# Mutating a minibinder against a plant NADH:flavin oxidoreductase domain protein

The target is an NADH:flavin oxidoreductase/NADH oxidase N-terminal domain-containing protein from Mesangiospermae.

Target sequence: MSNAASATPLLAPYKMGKFDLSHRVVLAPLTRQRSFGNVPQPHAILYYQQRATKGGLLIAEATGVSDTAQGYKDTPGIWTKKQVEAWKPIVDGVHVKGGIFFCQIWHVGRVSNHNFQPNGQAPISSTDKPIKPATRADGIGLAKISTPRRLQTDEIQLVIEDFRVAARNAIEAGKFQYSDILRSKC

Starting minibinder sequence: GNRVYIYDLDVSDDGSSRLRIIITFDEDGRIIQIIPEVDDDDINIIASGRVDEDGFAHLTLLIPQ

All structures and outcomes described here are predictions from a structural model, plausible but not checked by experiment.

1. The first mutant changes G to A at position 55, in the binder's fifth strand, where the glycine only grazes target R110. It ranks worse than the starting design, which remains the incumbent, the best design so far. The alanine rests against target V108 and the binder shifts, making some new contacts while its Y7 loses target I156 and Q157 and its L9 loses target I160. Even a methyl group may be hard to fit here without moving the binder.

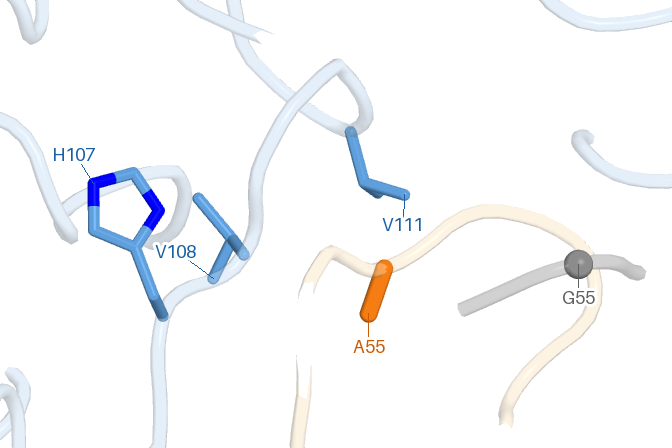
G to A at position 55, with the old binder overlaid on the new pose, the old residue in gray, the new one in orange and target H107, V108 and V111 in blue. Dashes in these pictures mark polar contacts in a single prediction; the text goes by what most predictions agree on, which may be fewer bonds.

2. Next comes R to V at position 3, a first-strand residue with no lasting contact with the target. The ranking is essentially unchanged, and the incumbent stays. Valine finds no regular partner either, which is probably why losing the charge matters so little.

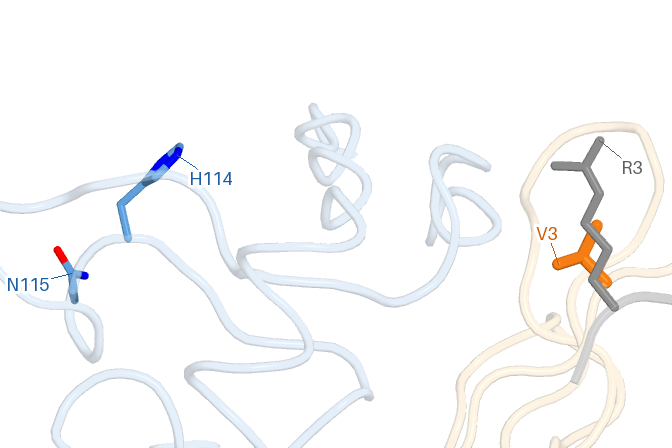
R to V at position 3, with target H114 and N115.

3. This mutant pairs two loop mutations, D to M at position 28 and Q to N at position 65. Binder D28 has no settled target partner, whereas Q65 touches target V91 and C103 and hydrogen bonds with H95 and the backbones of F101 and A170. Predicted binding is far weaker, and both mutations are dropped. The binder can no longer be placed reliably on the target. The shorter asparagine may upset the bonding at the chain's end, but its effect cannot be separated from the methionine's.

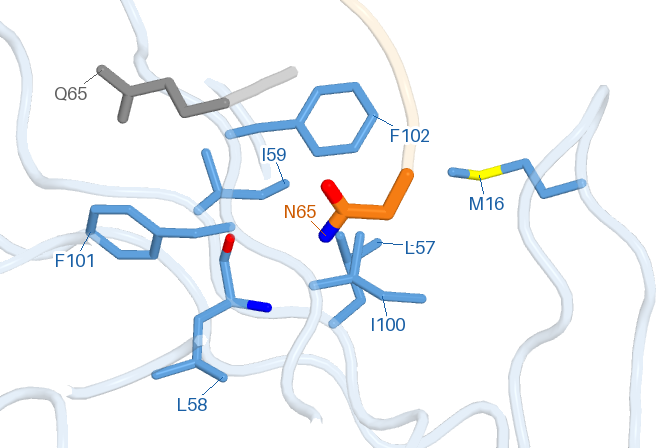
Q to N at position 65, overlaid on the incumbent's pose near target M16, I59, F101 and F102.

4. D to N at position 52, in the fourth strand, comes with A to L at position 57, in the fifth. Binder D52 makes no consistent target contact, and A57 shares a backbone hydrogen bond with target G109. The pair ranks lower and is not kept. Leucine lacks that bond and only brushes target H107, G109 and S126. New salt bridges form with target K18 and K175, but binder Y7 loses target I156 and binder T60 loses target W106. A bulky residue at 57 may unsettle the strand, although either mutation could be responsible.

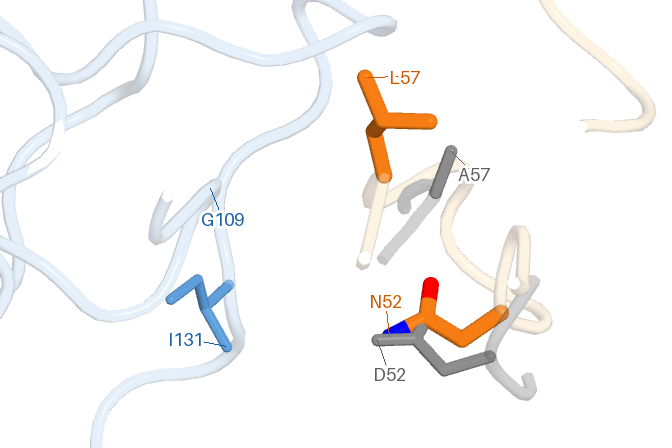
A to L at position 57 and D to N at position 52, with target G109 and I131.

5. The mutation here is L to I at position 59, midway along the fifth strand. The leucine lies against target F163, and its backbone hydrogen bonds to that of target H107. Predicted affinity falls sharply, so leucine stays. No dependable bound arrangement emerges. Isoleucine is the same size and similarly hydrophobic, but it branches closer to the backbone, which suggests that this site is sensitive to shape.

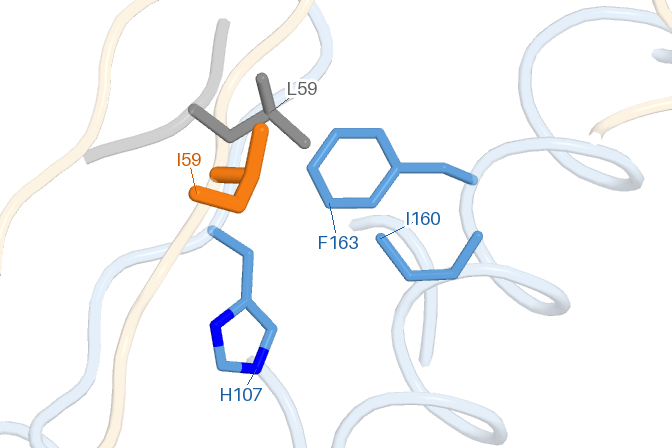
L to I at position 59, overlaid on the incumbent's pose with target H107, I160 and F163.

6. L to V at position 59 puts a smaller side chain in place of the same leucine beside target F163. This mutant also ranks far below the incumbent, and its position on the target is uncertain. Valine shares isoleucine's early branch and has less reach, so it probably cannot fill the space as leucine does.

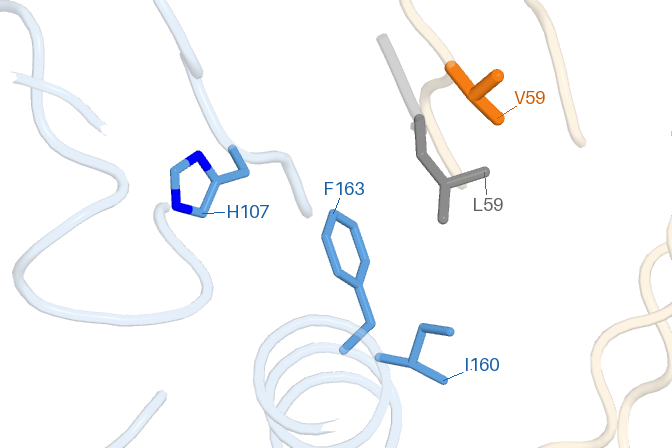
L to V at position 59, with target H107, I160 and F163.

7. At the end of the fifth strand, P to V at position 64 replaces a ring that nestles against target F19 and F102. The result is a large predicted loss, and proline is retained. The model cannot settle on a complex. Valine is also nonpolar, so proline's compact shape or its restraint on the backbone may be what counts.

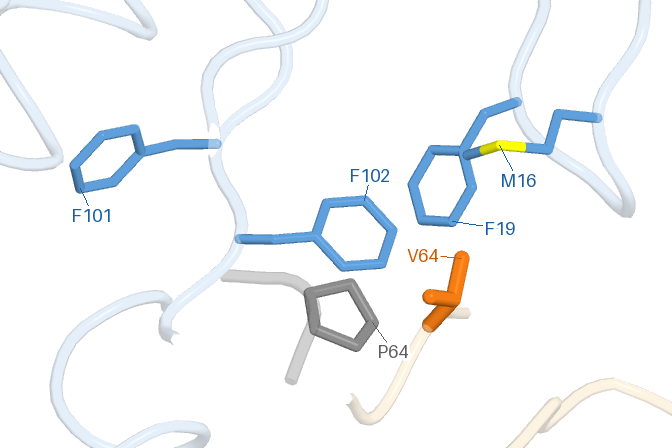
P to V at position 64, overlaid on the incumbent's pose with target M16, F19, F101 and F102.

8. P to R at position 64 swaps that proline, the partner of target F19 and F102, for a long, charged residue. The mutant ranks far worse and is set aside, with no trustworthy placement to inspect. Arginine can stack on aromatic rings, but like valine it lacks the small, rigid ring that this spot appears to prefer.

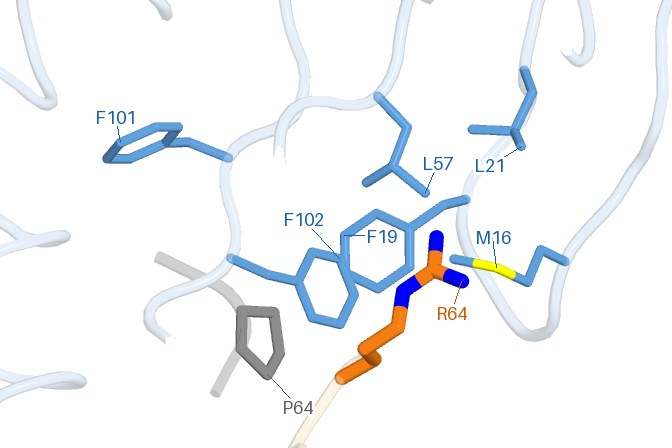
P to R at position 64, overlaid on the incumbent's pose near target F19, L21, L57 and F102.

9. Two fifth-strand residues grow together: F to W at position 56 and L to Y at position 61. Binder F56 touches target G109, R110, I131 and P148, while binder L61 contacts target I105 and F163 and pairs with the I105 backbone. Predicted binding is much weaker, leaving the incumbent in place. The binder has no well-defined seat on the target. Tyrosine may crowd a hydrophobic site and bury its hydroxyl there, though the tryptophan could also be at fault.

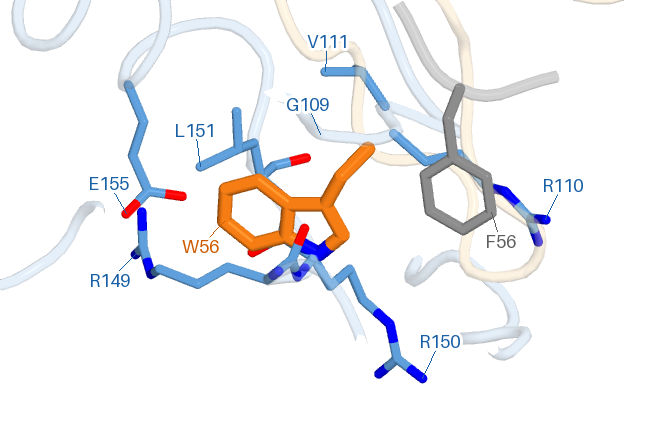
F to W at position 56, overlaid on the incumbent's pose near target G109, R110, V111 and R150.

10. Back in the first strand, Y to N at position 5 replaces a tyrosine that has no persistent contact with the target. This mutant ranks better and becomes the incumbent. The asparagine has no such contact either, so the interface does not explain the gain.

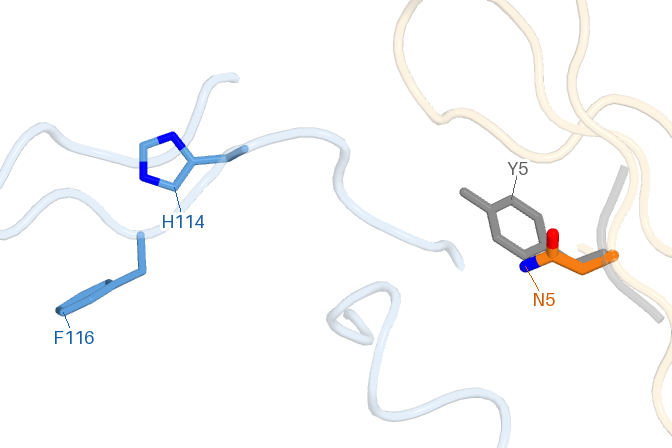
Y to N at position 5, with target H114 and F116.

11. This mutant combines A to T at position 57 with Q to T at position 65. The alanine bonds to target G109 through its backbone, and the terminal glutamine engages target V91, H95, F101, C103 and A170. Predicted affinity rises, and both threonines join N5 in the incumbent. Binder T57 now hydrogen bonds to target S126 through backbone and side chain. Binder T65 gives up target C103 and A170 but still touches V91 and hydrogen bonds with H95 and F101. A compact side chain with a hydroxyl may suit these sites better than the earlier leucine and asparagine, but neither mutation can be credited alone.

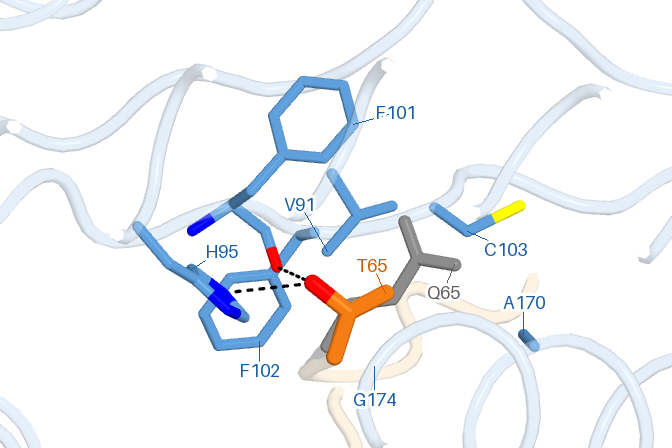
Q to T at position 65, with target V91, H95, F101, C103 and A170.

12. F to D at position 25 and L to D at position 62 add negative charges to the second and fifth strands. Binder F25 leans on target T153 and I156, and binder L62 on target I59, F102 and Q104. The mutant ranks far lower and is discarded. No convincing complex is predicted. Aspartate is costly to pull out of water and covers nonpolar surface poorly, a likely problem at either site or both.

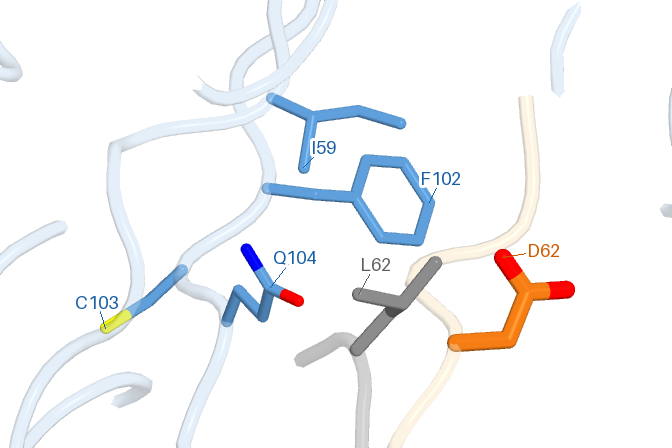
L to D at position 62, overlaid on the incumbent's pose with target I59, F102, C103 and Q104.

13. In the second strand, I to W at position 23 enlarges a side chain that meets I160 on a target helix. Predicted affinity falls steeply, and isoleucine stays. Where the binder would sit is now unclear. The indole ring is plausibly too large for the space between the binder's strand and the helix.

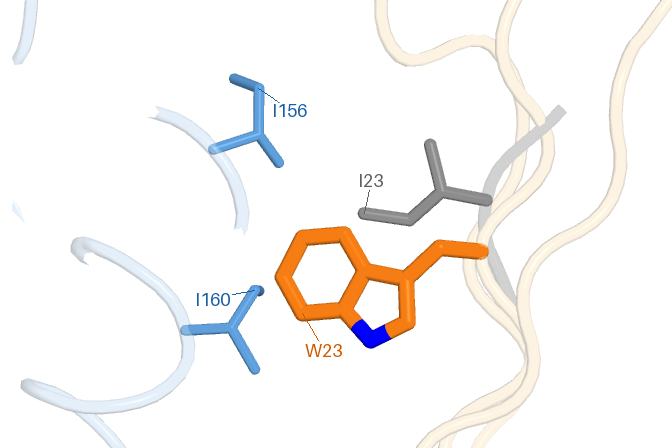
I to W at position 23, overlaid on the incumbent's pose with target I156 and I160.

14. L to E at position 59 returns to the leucine that still contacts target F163. The predicted loss is large, and the incumbent holds. The model gives no reliable docking, perhaps because a carboxylate is a poor partner for this nonpolar patch. Together with isoleucine and valine, glutamate suggests that the site needs both leucine's hydrophobicity and its shape.

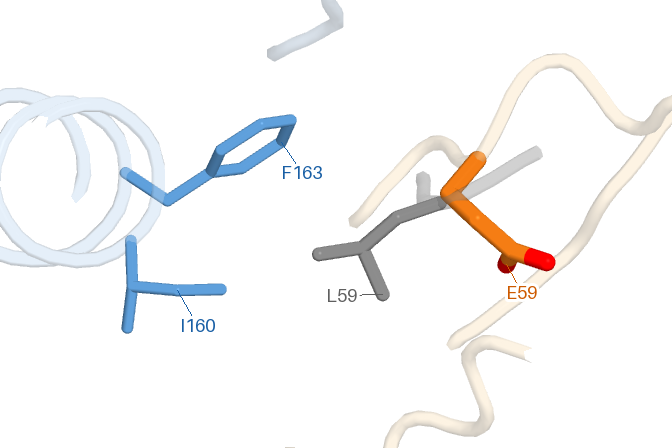
L to E at position 59, with target I160 and F163.

15. F to E at position 56 replaces a fifth-strand ring that, in this incumbent, lies among target G109, R110, S125 and T127. The mutant ranks higher, and E56 is carried forward. The glutamate keeps contact with target R110 and hydrogen bonds to its backbone and to target S125. These target loops offer hydrogen bond donors and a nearby positive charge, so a carboxylate probably suits them better than an aromatic ring does.

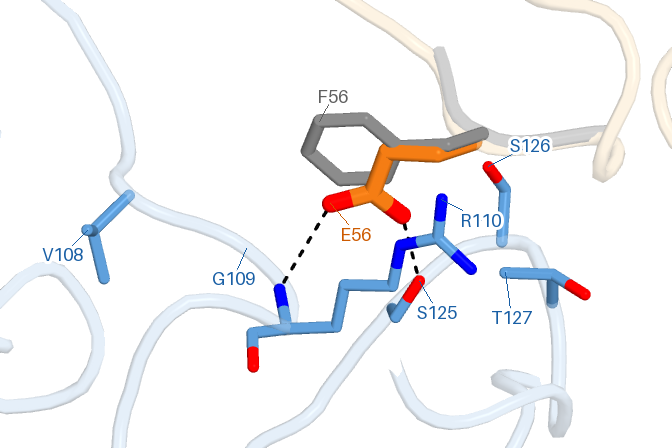
F to E at position 56, with target G109, R110, S125 and T127.

16. S to F at position 12 alters a loop residue whose backbone hydrogen bonds to target R168. Predicted binding is about the same, so serine is kept. Phenylalanine preserves the bond and reaches target I171. Binder V11 also picks up I171 and binder D10 gains a salt bridge with target R168, but binder I43 loses its contact with I171. The mutation may mostly redistribute packing that was already there.

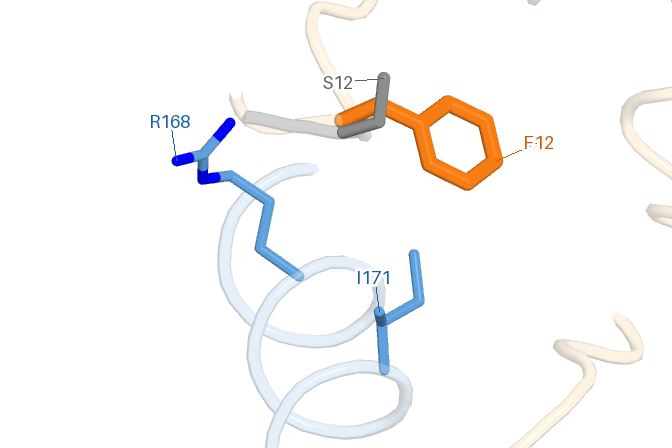
S to F at position 12, with target R168 and I171.

17. L to Y at position 9, in the first strand, is paired with R to N at position 30, in the third. Binder L9 rests on target I160 and R164. Binder R30 forms a salt bridge with target D128 and lies against the like-charged target R150. The pair ranks worse, and neither mutation is adopted. Tyrosine keeps leucine's partners, while asparagine hydrogen bonds to R150 and gives up the salt bridge. Binder I31, I43 and N44 also lose contacts. The missing salt bridge may outweigh any relief from repulsion, though tyrosine's bulk could contribute.

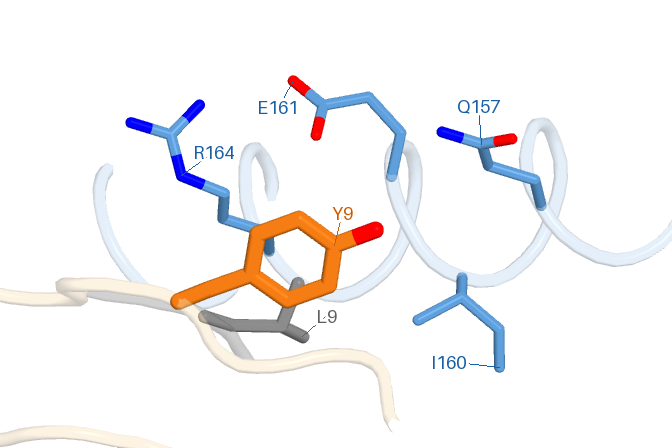
L to Y at position 9, with target Q157, I160, E161 and R164.

18. D to W at position 10 changes a first-strand residue that bonds to target R168 through its backbone. The ranking hardly moves, and the incumbent stands. Tryptophan spreads across target A167, R168 and I171, but binder S12 loses its bond to R168, and binder D13 loses its salt bridges with target R168 and K175. The added packing and the lost polar contacts seem to cancel.

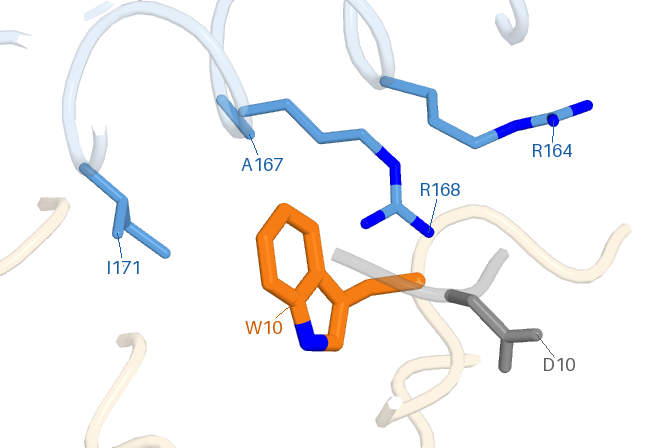
D to W at position 10, with target R164, A167, R168 and I171.

The best design overall is mutant 15, which ranks far better than the start and has a confidently predicted interface. It carries Y to N at position 5, F to E at position 56, A to T at position 57 and Q to T at position 65.

Final sequence: GNRVNIYDLDVSDDGSSRLRIIITFDEDGRIIQIIPEVDDDDINIIASGRVDEDGETHLTLLIPT

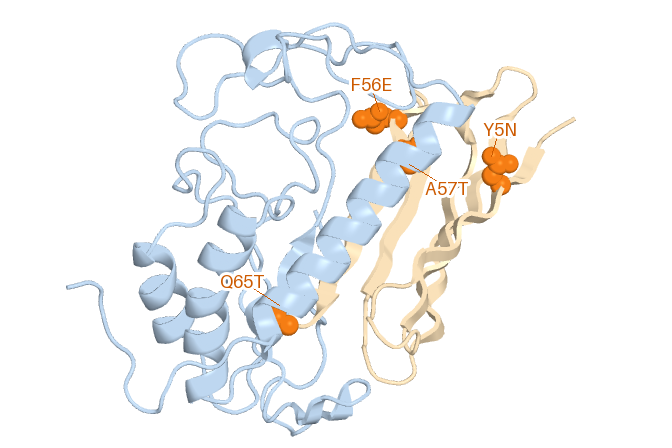
The whole final complex, with the target in pale blue, the binder in pale orange and the side chains that differ from the start as orange spheres.

Against this target, the predictions favor a binder whose fifth strand pairs with the target backbone at C103 and I105 and presents closely fitting nonpolar side chains. Binder L59 and L61 meet target F163, binder L62 and P64 meet target F102, and binder I63 reaches target A167, A170 and I171. The evidence is clearest for leucine at 59 and proline at 64, where even the nonpolar replacements bring large predicted losses. Binder L9, I21 and F25 add hydrophobic cover over the target helix bearing I156 and I160.

Around that core, the predictions favor polar side chains: glutamate at 56 for target R110 and S125, and threonines at 57 and 65, tested only together, for target S126 and H95. The best design also has salt bridges from binder D13 to target R168 and K175, from binder R30 to target D128, and from binder D52 and D54 to target R110. Asparagine is favored over tyrosine at 5 for no visible reason.

The predictions argue against adding bulk at binder positions 23 and 55, against early branching at 59, and against charge at 59 or 64. Paired mutations raise similar, less certain warnings about aspartate at 25 or 62 and tyrosine at 61. Large aromatic residues at 10 or 12 are tolerated but bring no predicted gain.